User: A tyrosine at the end of a helix stands out in this site on the neurogenic locus notch like protein from Legionellales. How does my 91-residue minibinder sit against it?

Target: MIKKILLAVTTYLFAFSAFAASSSCPKAMPTDTLLFCNSFKVAARCYCTSSGLPAGLCQNVDEIYLRMIIIYKTLENACHSQKYTGEQDCLDNWRCYLYGGIDSQNRICSSNYTSCPKE

Starting binder: SKELASRIFLSKIKYLLGKAEYYKEKKDDKKLTETAKEFLDTFAENVKSLTNKAPLEALEVFRKIQAFAFQRGLDTKWMIKKMDEGMAKVP

Expert: That is target Y99, touched by binder L59, F62 and R63 on helix 3 and I80 on helix 4. The target also offers a nonpolar patch at L66, I69 and I70, and charges including D62 and R95. Every structure and binding outcome here is computed, not measured. Each design builds on the best so far, the reference, and is compared with it.

User: Does the replacement A88Y tend to improve or spoil binding?

Expert: It is predicted to spoil it. Alanine on binder helix 4 rests against target K73. With tyrosine, the binder cannot be placed reliably, leaving the cause unclear.

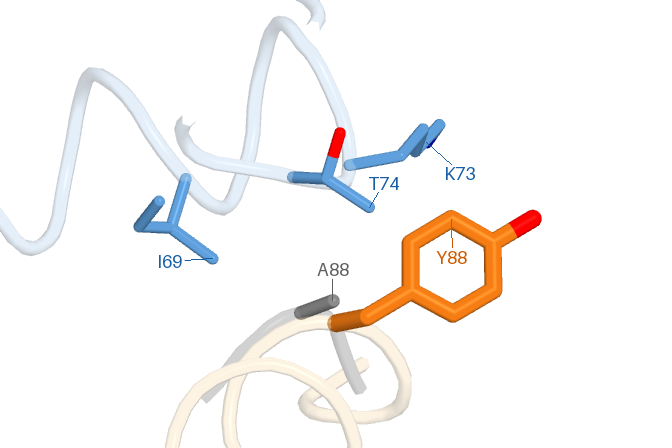
A88Y near target I69, K73 and T74, with the old side chain gray, the new one orange and target residues blue. Throughout, dashed lines are the polar contacts of just the one model drawn; the text counts only contacts that most of the models share.

User: Would R63E+F70L+M87L be a gain or a loss?

Expert: A predicted loss. In the reference, binder R63 forms a salt bridge with target D62, F70 covers target G101, I102 and Y113, and M87 meets target L66 and I69. The variant's placement is uncertain. Glutamate may repel D62, but no single replacement can be blamed.

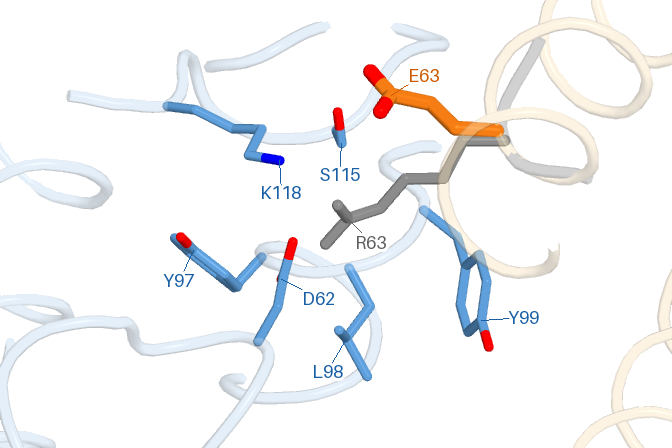
R63E overlaid on the earlier pose, near target D62, L98 and Y99.

User: Would R63Y bind better or worse than the reference?

Expert: Worse, by prediction. Besides pairing with target D62, the arginine hydrogen-bonds to the backbone of target L98. Tyrosine yields no dependable arrangement, plausibly because it lacks the positive charge.

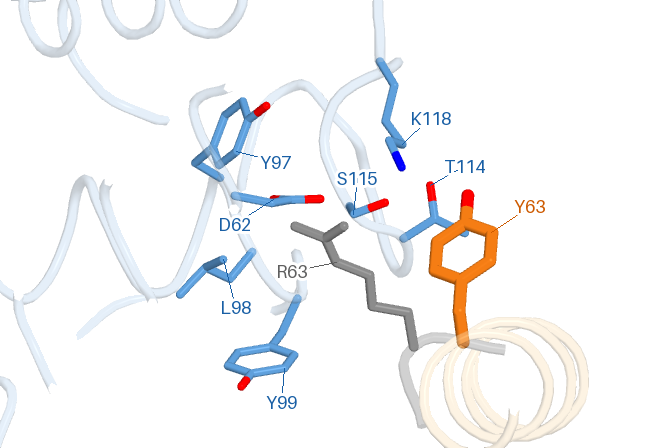
R63Y overlaid on the earlier pose, near target D62, L98 and Y99.

User: How would you describe the impact of R63I?

Expert: Negative, as modelled. Isoleucine's contacts are unresolved, but a short nonpolar side chain cannot reproduce arginine's salt bridge to target D62, which may explain the loss.

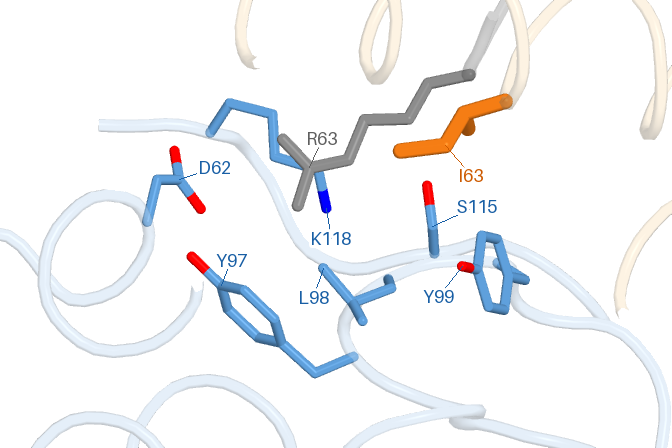
R63I near target D62, L98 and Y99.

User: Is it correct that I80K outperforms the reference?

Expert: No, it is predicted to underperform. Binder I80 lies against target R95 and Y99. Lysine leaves the complex poorly defined, perhaps because it brings a positive charge beside R95 and gives up a compact nonpolar contact.

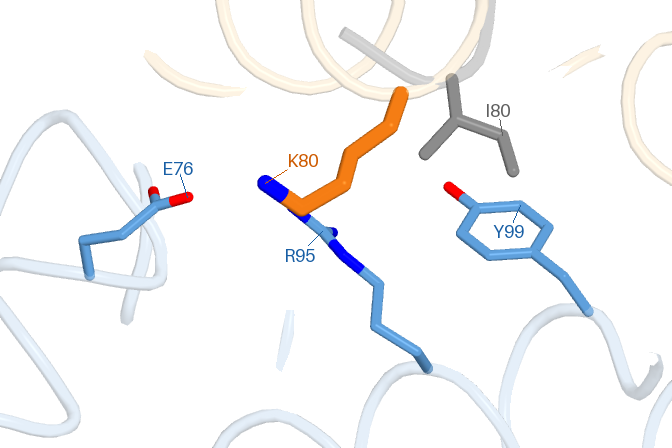
I80K overlaid on the earlier pose, near target E76, R95 and Y99.

User: In which direction does Q66H shift affinity?

Expert: Upward; predicted affinity rises greatly, and this design becomes the reference. Glutamine on binder helix 3 only grazes target Y99 and Y113, whereas histidine settles against Y99. Its small, flat ring probably suits the tyrosine better than a flexible amide does.

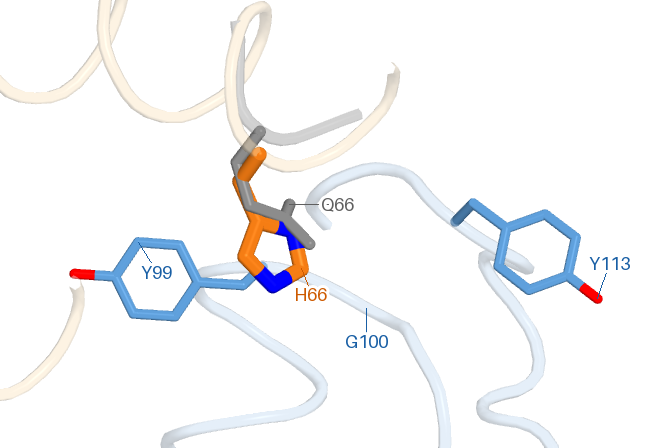
Q66H near target Y99, G100 and Y113.

User: Does A67M improve or spoil binding?

Expert: It is expected to spoil it badly. Alanine on binder helix 3 skims target Y113 and T114. Methionine reaches target T114 and S115, but binder R63 loses its packing with target Y99 and S115, and binder Q71 leaves Y113. The bulk may push the helix off this loop.

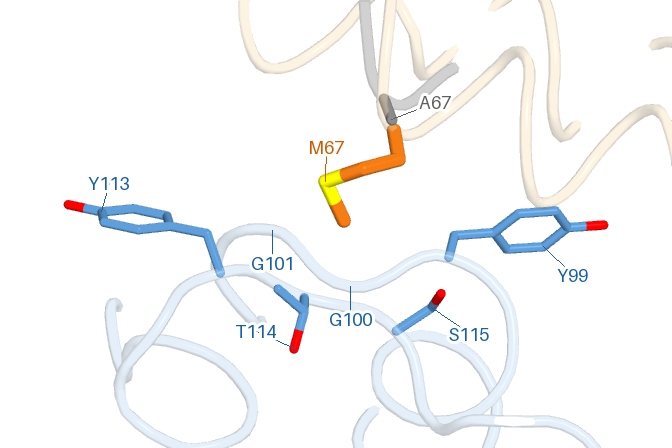
A67M near target Y113, T114 and S115.

User: Would R63K be a gain or a loss?

Expert: A computed gain, so it joins Q66H in the reference. Lysine keeps the salt bridge to target D62 and the packing with target L98, Y99 and S115. The backbone hydrogen bond goes, but so does a close approach to target K118, suggesting less repulsion between positive charges.

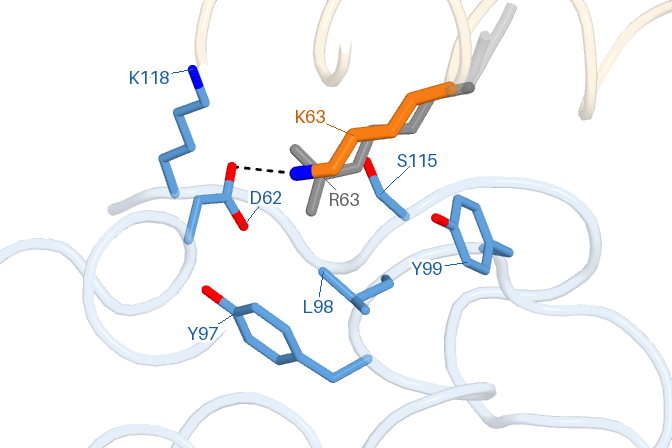
R63K near target D62, Y99 and K118.

User: Would L56V+E60M+A67V bind better or worse?

Expert: Far worse, by prediction. Along helix 3, binder L56 touches target D62, E63 and L66, binder E60 pairs with target K118, and binder A67 meets target T114. The variant has no trustworthy placement. Shorter reach, lost charge or crowding could each contribute.

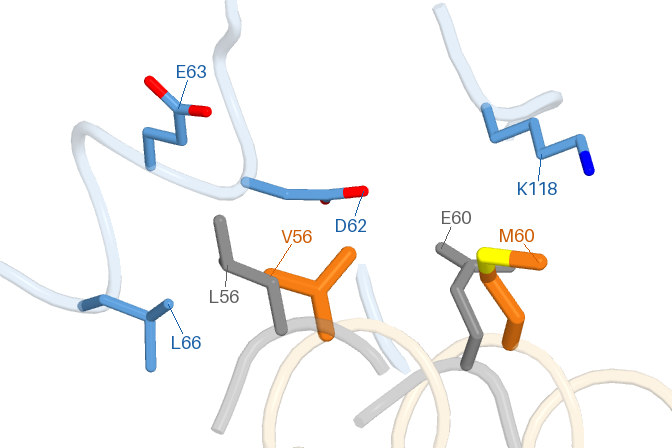
L56V and E60M near target D62, E63, L66 and K118.

User: What is the impact of K63Y?

Expert: Strongly negative, as modelled. Tyrosine cannot replace lysine's salt bridge to target D62, and no clear binding arrangement emerges. Every variant at this position is consistent with a need for positive charge.

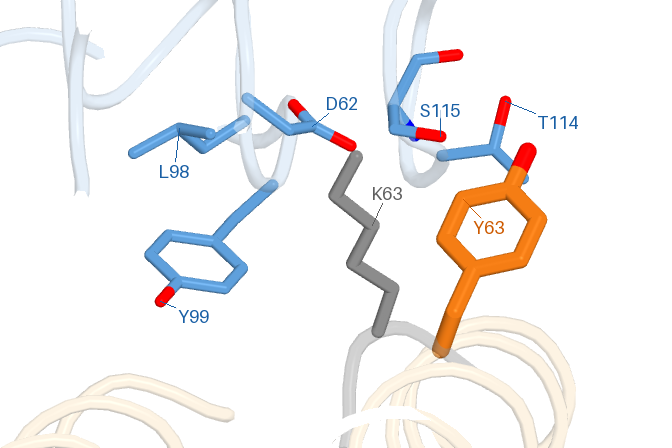
K63Y overlaid on the earlier pose, near target D62, L98 and Y99.

User: Is it correct that H66Y outperforms the reference?

Expert: No, it is predicted to fall far short. Both rings lie against target Y99, so the contacts do not explain the gap. Histidine's smaller size or ring nitrogens may matter.

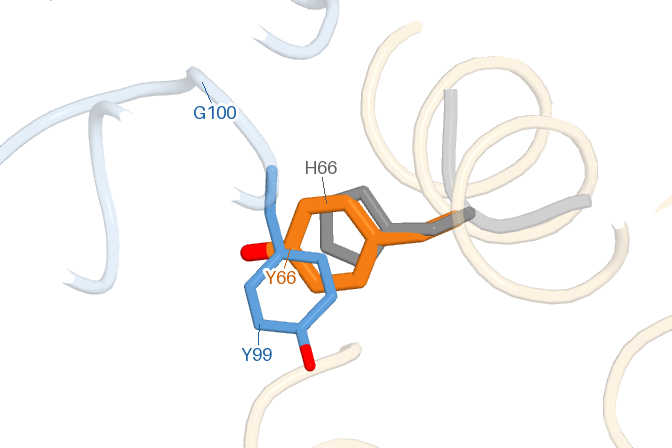
H66Y near target Y99 and G100.

User: Which way does L56R+M87K+A88L move affinity?

Expert: Downward; predicted affinity drops sharply. Binder R56 gains a salt bridge to target E63 but leaves D62, and binder L88 touches target K73 and T74 without alanine's backbone hydrogen bond. Binder K87 finds no lasting partner, while binder P55 and V90 lose target L66 and I70, respectively. Disturbing that nonpolar patch may outweigh the new contacts, though the replacements' effects cannot be separated.

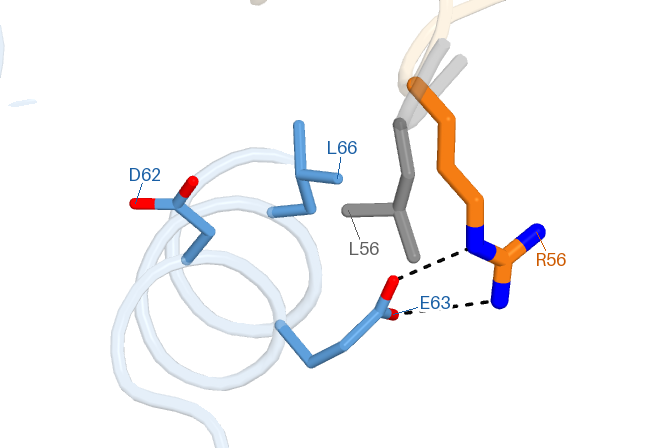
L56R near target D62, E63 and L66.

User: Does F62M tend to improve or spoil binding?

Expert: Neither, by prediction, so the reference stands. Methionine meets target Y99 as phenylalanine does, suggesting that binder position 62 needs no ring. Binder H66 adds a hydrogen bond to the Y99 backbone without evident benefit.

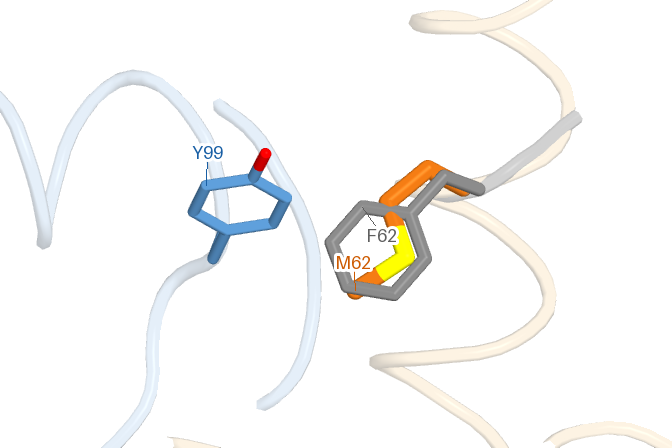
F62M near target Y99.

User: Would P55I+Q71K+D84E be a gain or a loss?

Expert: A predicted gain, and all three enter the reference. On helix 3, binder I55 and K71 keep the contacts with target L66 and Y113, respectively. On helix 4, binder E84 trades a hydrogen bond to target Y65 for a salt bridge to target R95, despite nearing the target's acidic E76. Binder N52 now reaches L66 and binder H66 bonds to the target Y99 backbone, while binder M87 and A88 lose some packing. The credit belongs to the combination.

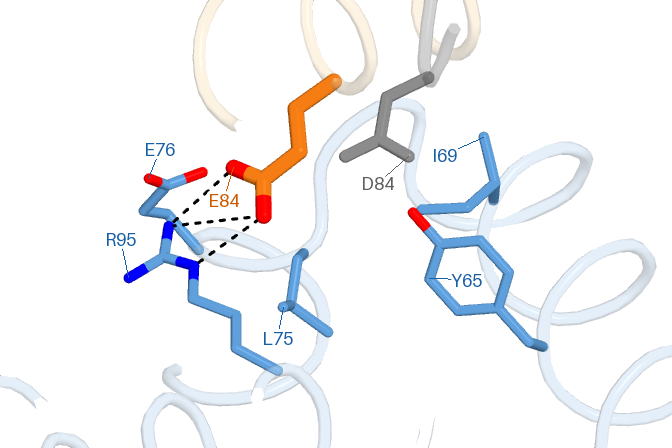
D84E near target Y65, E76 and R95.

User: Would N52D bind better or worse?

Expert: About the same, as computed, so asparagine stays. Both side chains touch target L66 from binder helix 3, and their similar shape may matter more than charge.

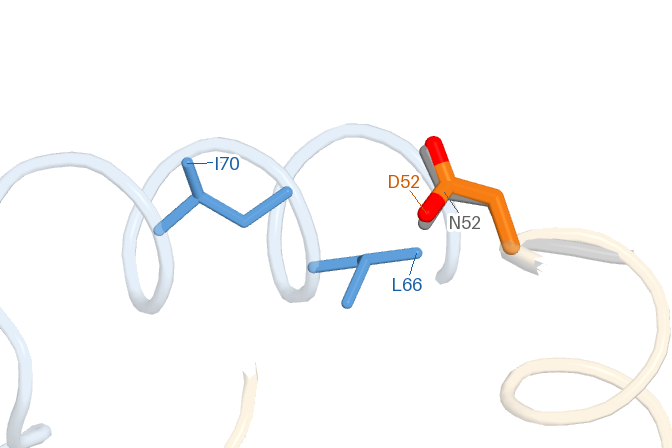
N52D near target L66 and I70.

User: How would you describe the impact of A88Y on this reference?

Expert: Negligible, by prediction, and it is not kept. Alanine only brushes target I69, K73 and T74. Tyrosine packs against them and hydrogen-bonds to target E76 and the target L75 backbone, while binder K63 loses target Y99. The same replacement hurts the starting binder, so its effect seems to depend on the surrounding sequence.

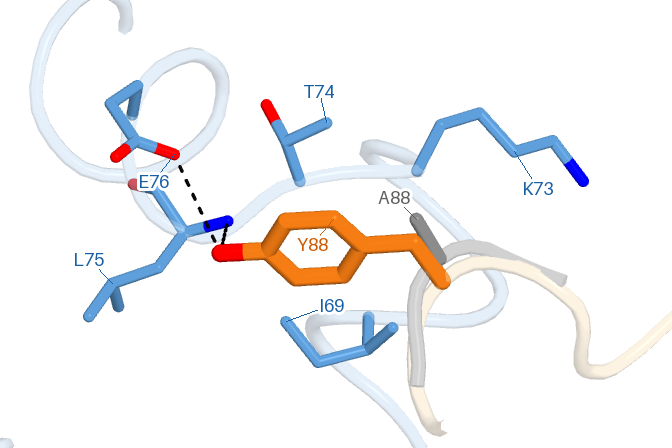
A88Y near target I69, K73, T74, L75 and E76.

User: Is it correct that M87I outperforms the reference?

Expert: No, predicted performance is on par, and methionine stays. Isoleucine shifts the contact from target Y65 to target L66 and I69. Elsewhere, gains and losses may cancel, as when binder L59 exchanges target Y99 for L66.

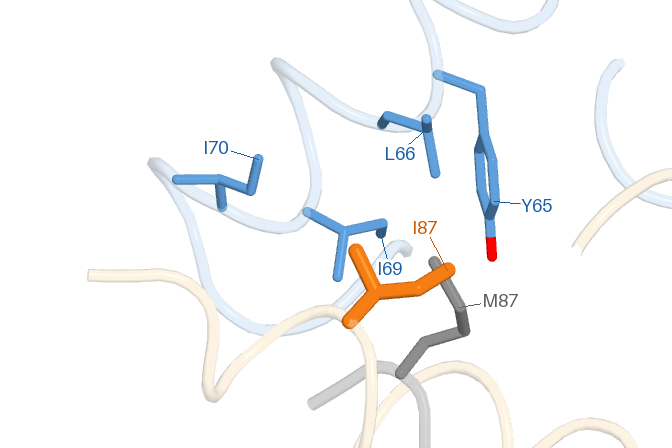
M87I near target Y65, L66 and I69.

User: In which direction does I80F shift affinity?

Expert: Downward; expected affinity falls steeply. Phenylalanine still touches target Y99, but binder L59 and K63 both lose it. The larger ring probably disrupts the fit they share around that tyrosine.

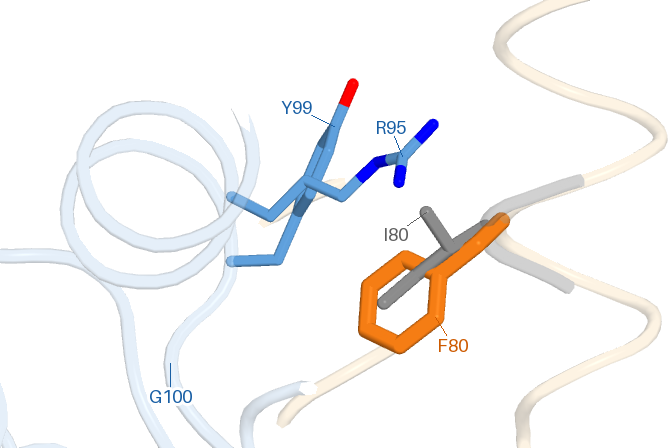
I80F near target R95, Y99 and G100.

User: Which design is best overall?

Expert: The one carrying P55I+R63K+Q66H+Q71K+D84E. It is predicted to bind far better than the start, with a confidently modelled interface.

Final binder: SKELASRIFLSKIKYLLGKAEYYKEKKDDKKLTETAKEFLDTFAENVKSLTNKAILEALEVFKKIHAFAFKRGLDTKWMIKKMEEGMAKVP

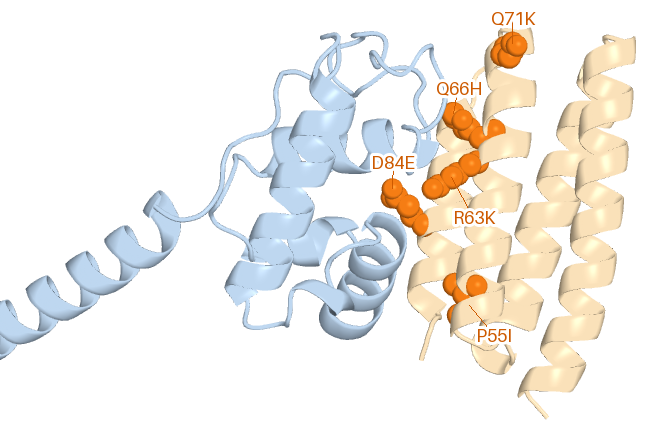
The final complex, with the target pale blue, the binder pale orange and side chains that differ from the start as orange spheres.

User: What does this target want from a binder?

Expert: The predictions favor a close fit around target Y99, supplied by binder L59, histidine at 66, isoleucine at 80, and phenylalanine or methionine at 62. They also favor a positive charge at binder 63 facing target D62, with lysine ahead of arginine.

The best design covers target Y65, L66 and I70 with nonpolar side chains at binder 55, 56, 87 and 90, and meets target Y113 with binder F70 and K71. Binder glutamates at 60 and 84 pair with target K118 and R95. The individual value of these contacts is less certain, and binder 52, 87 and 88 tolerate some change.

The predictions argue against uncharged residues at binder 63, tyrosine at 66, methionine's bulk at 67, and lysine or phenylalanine at 80. Extra contacts alone promise little, especially when they cost existing ones around target Y99.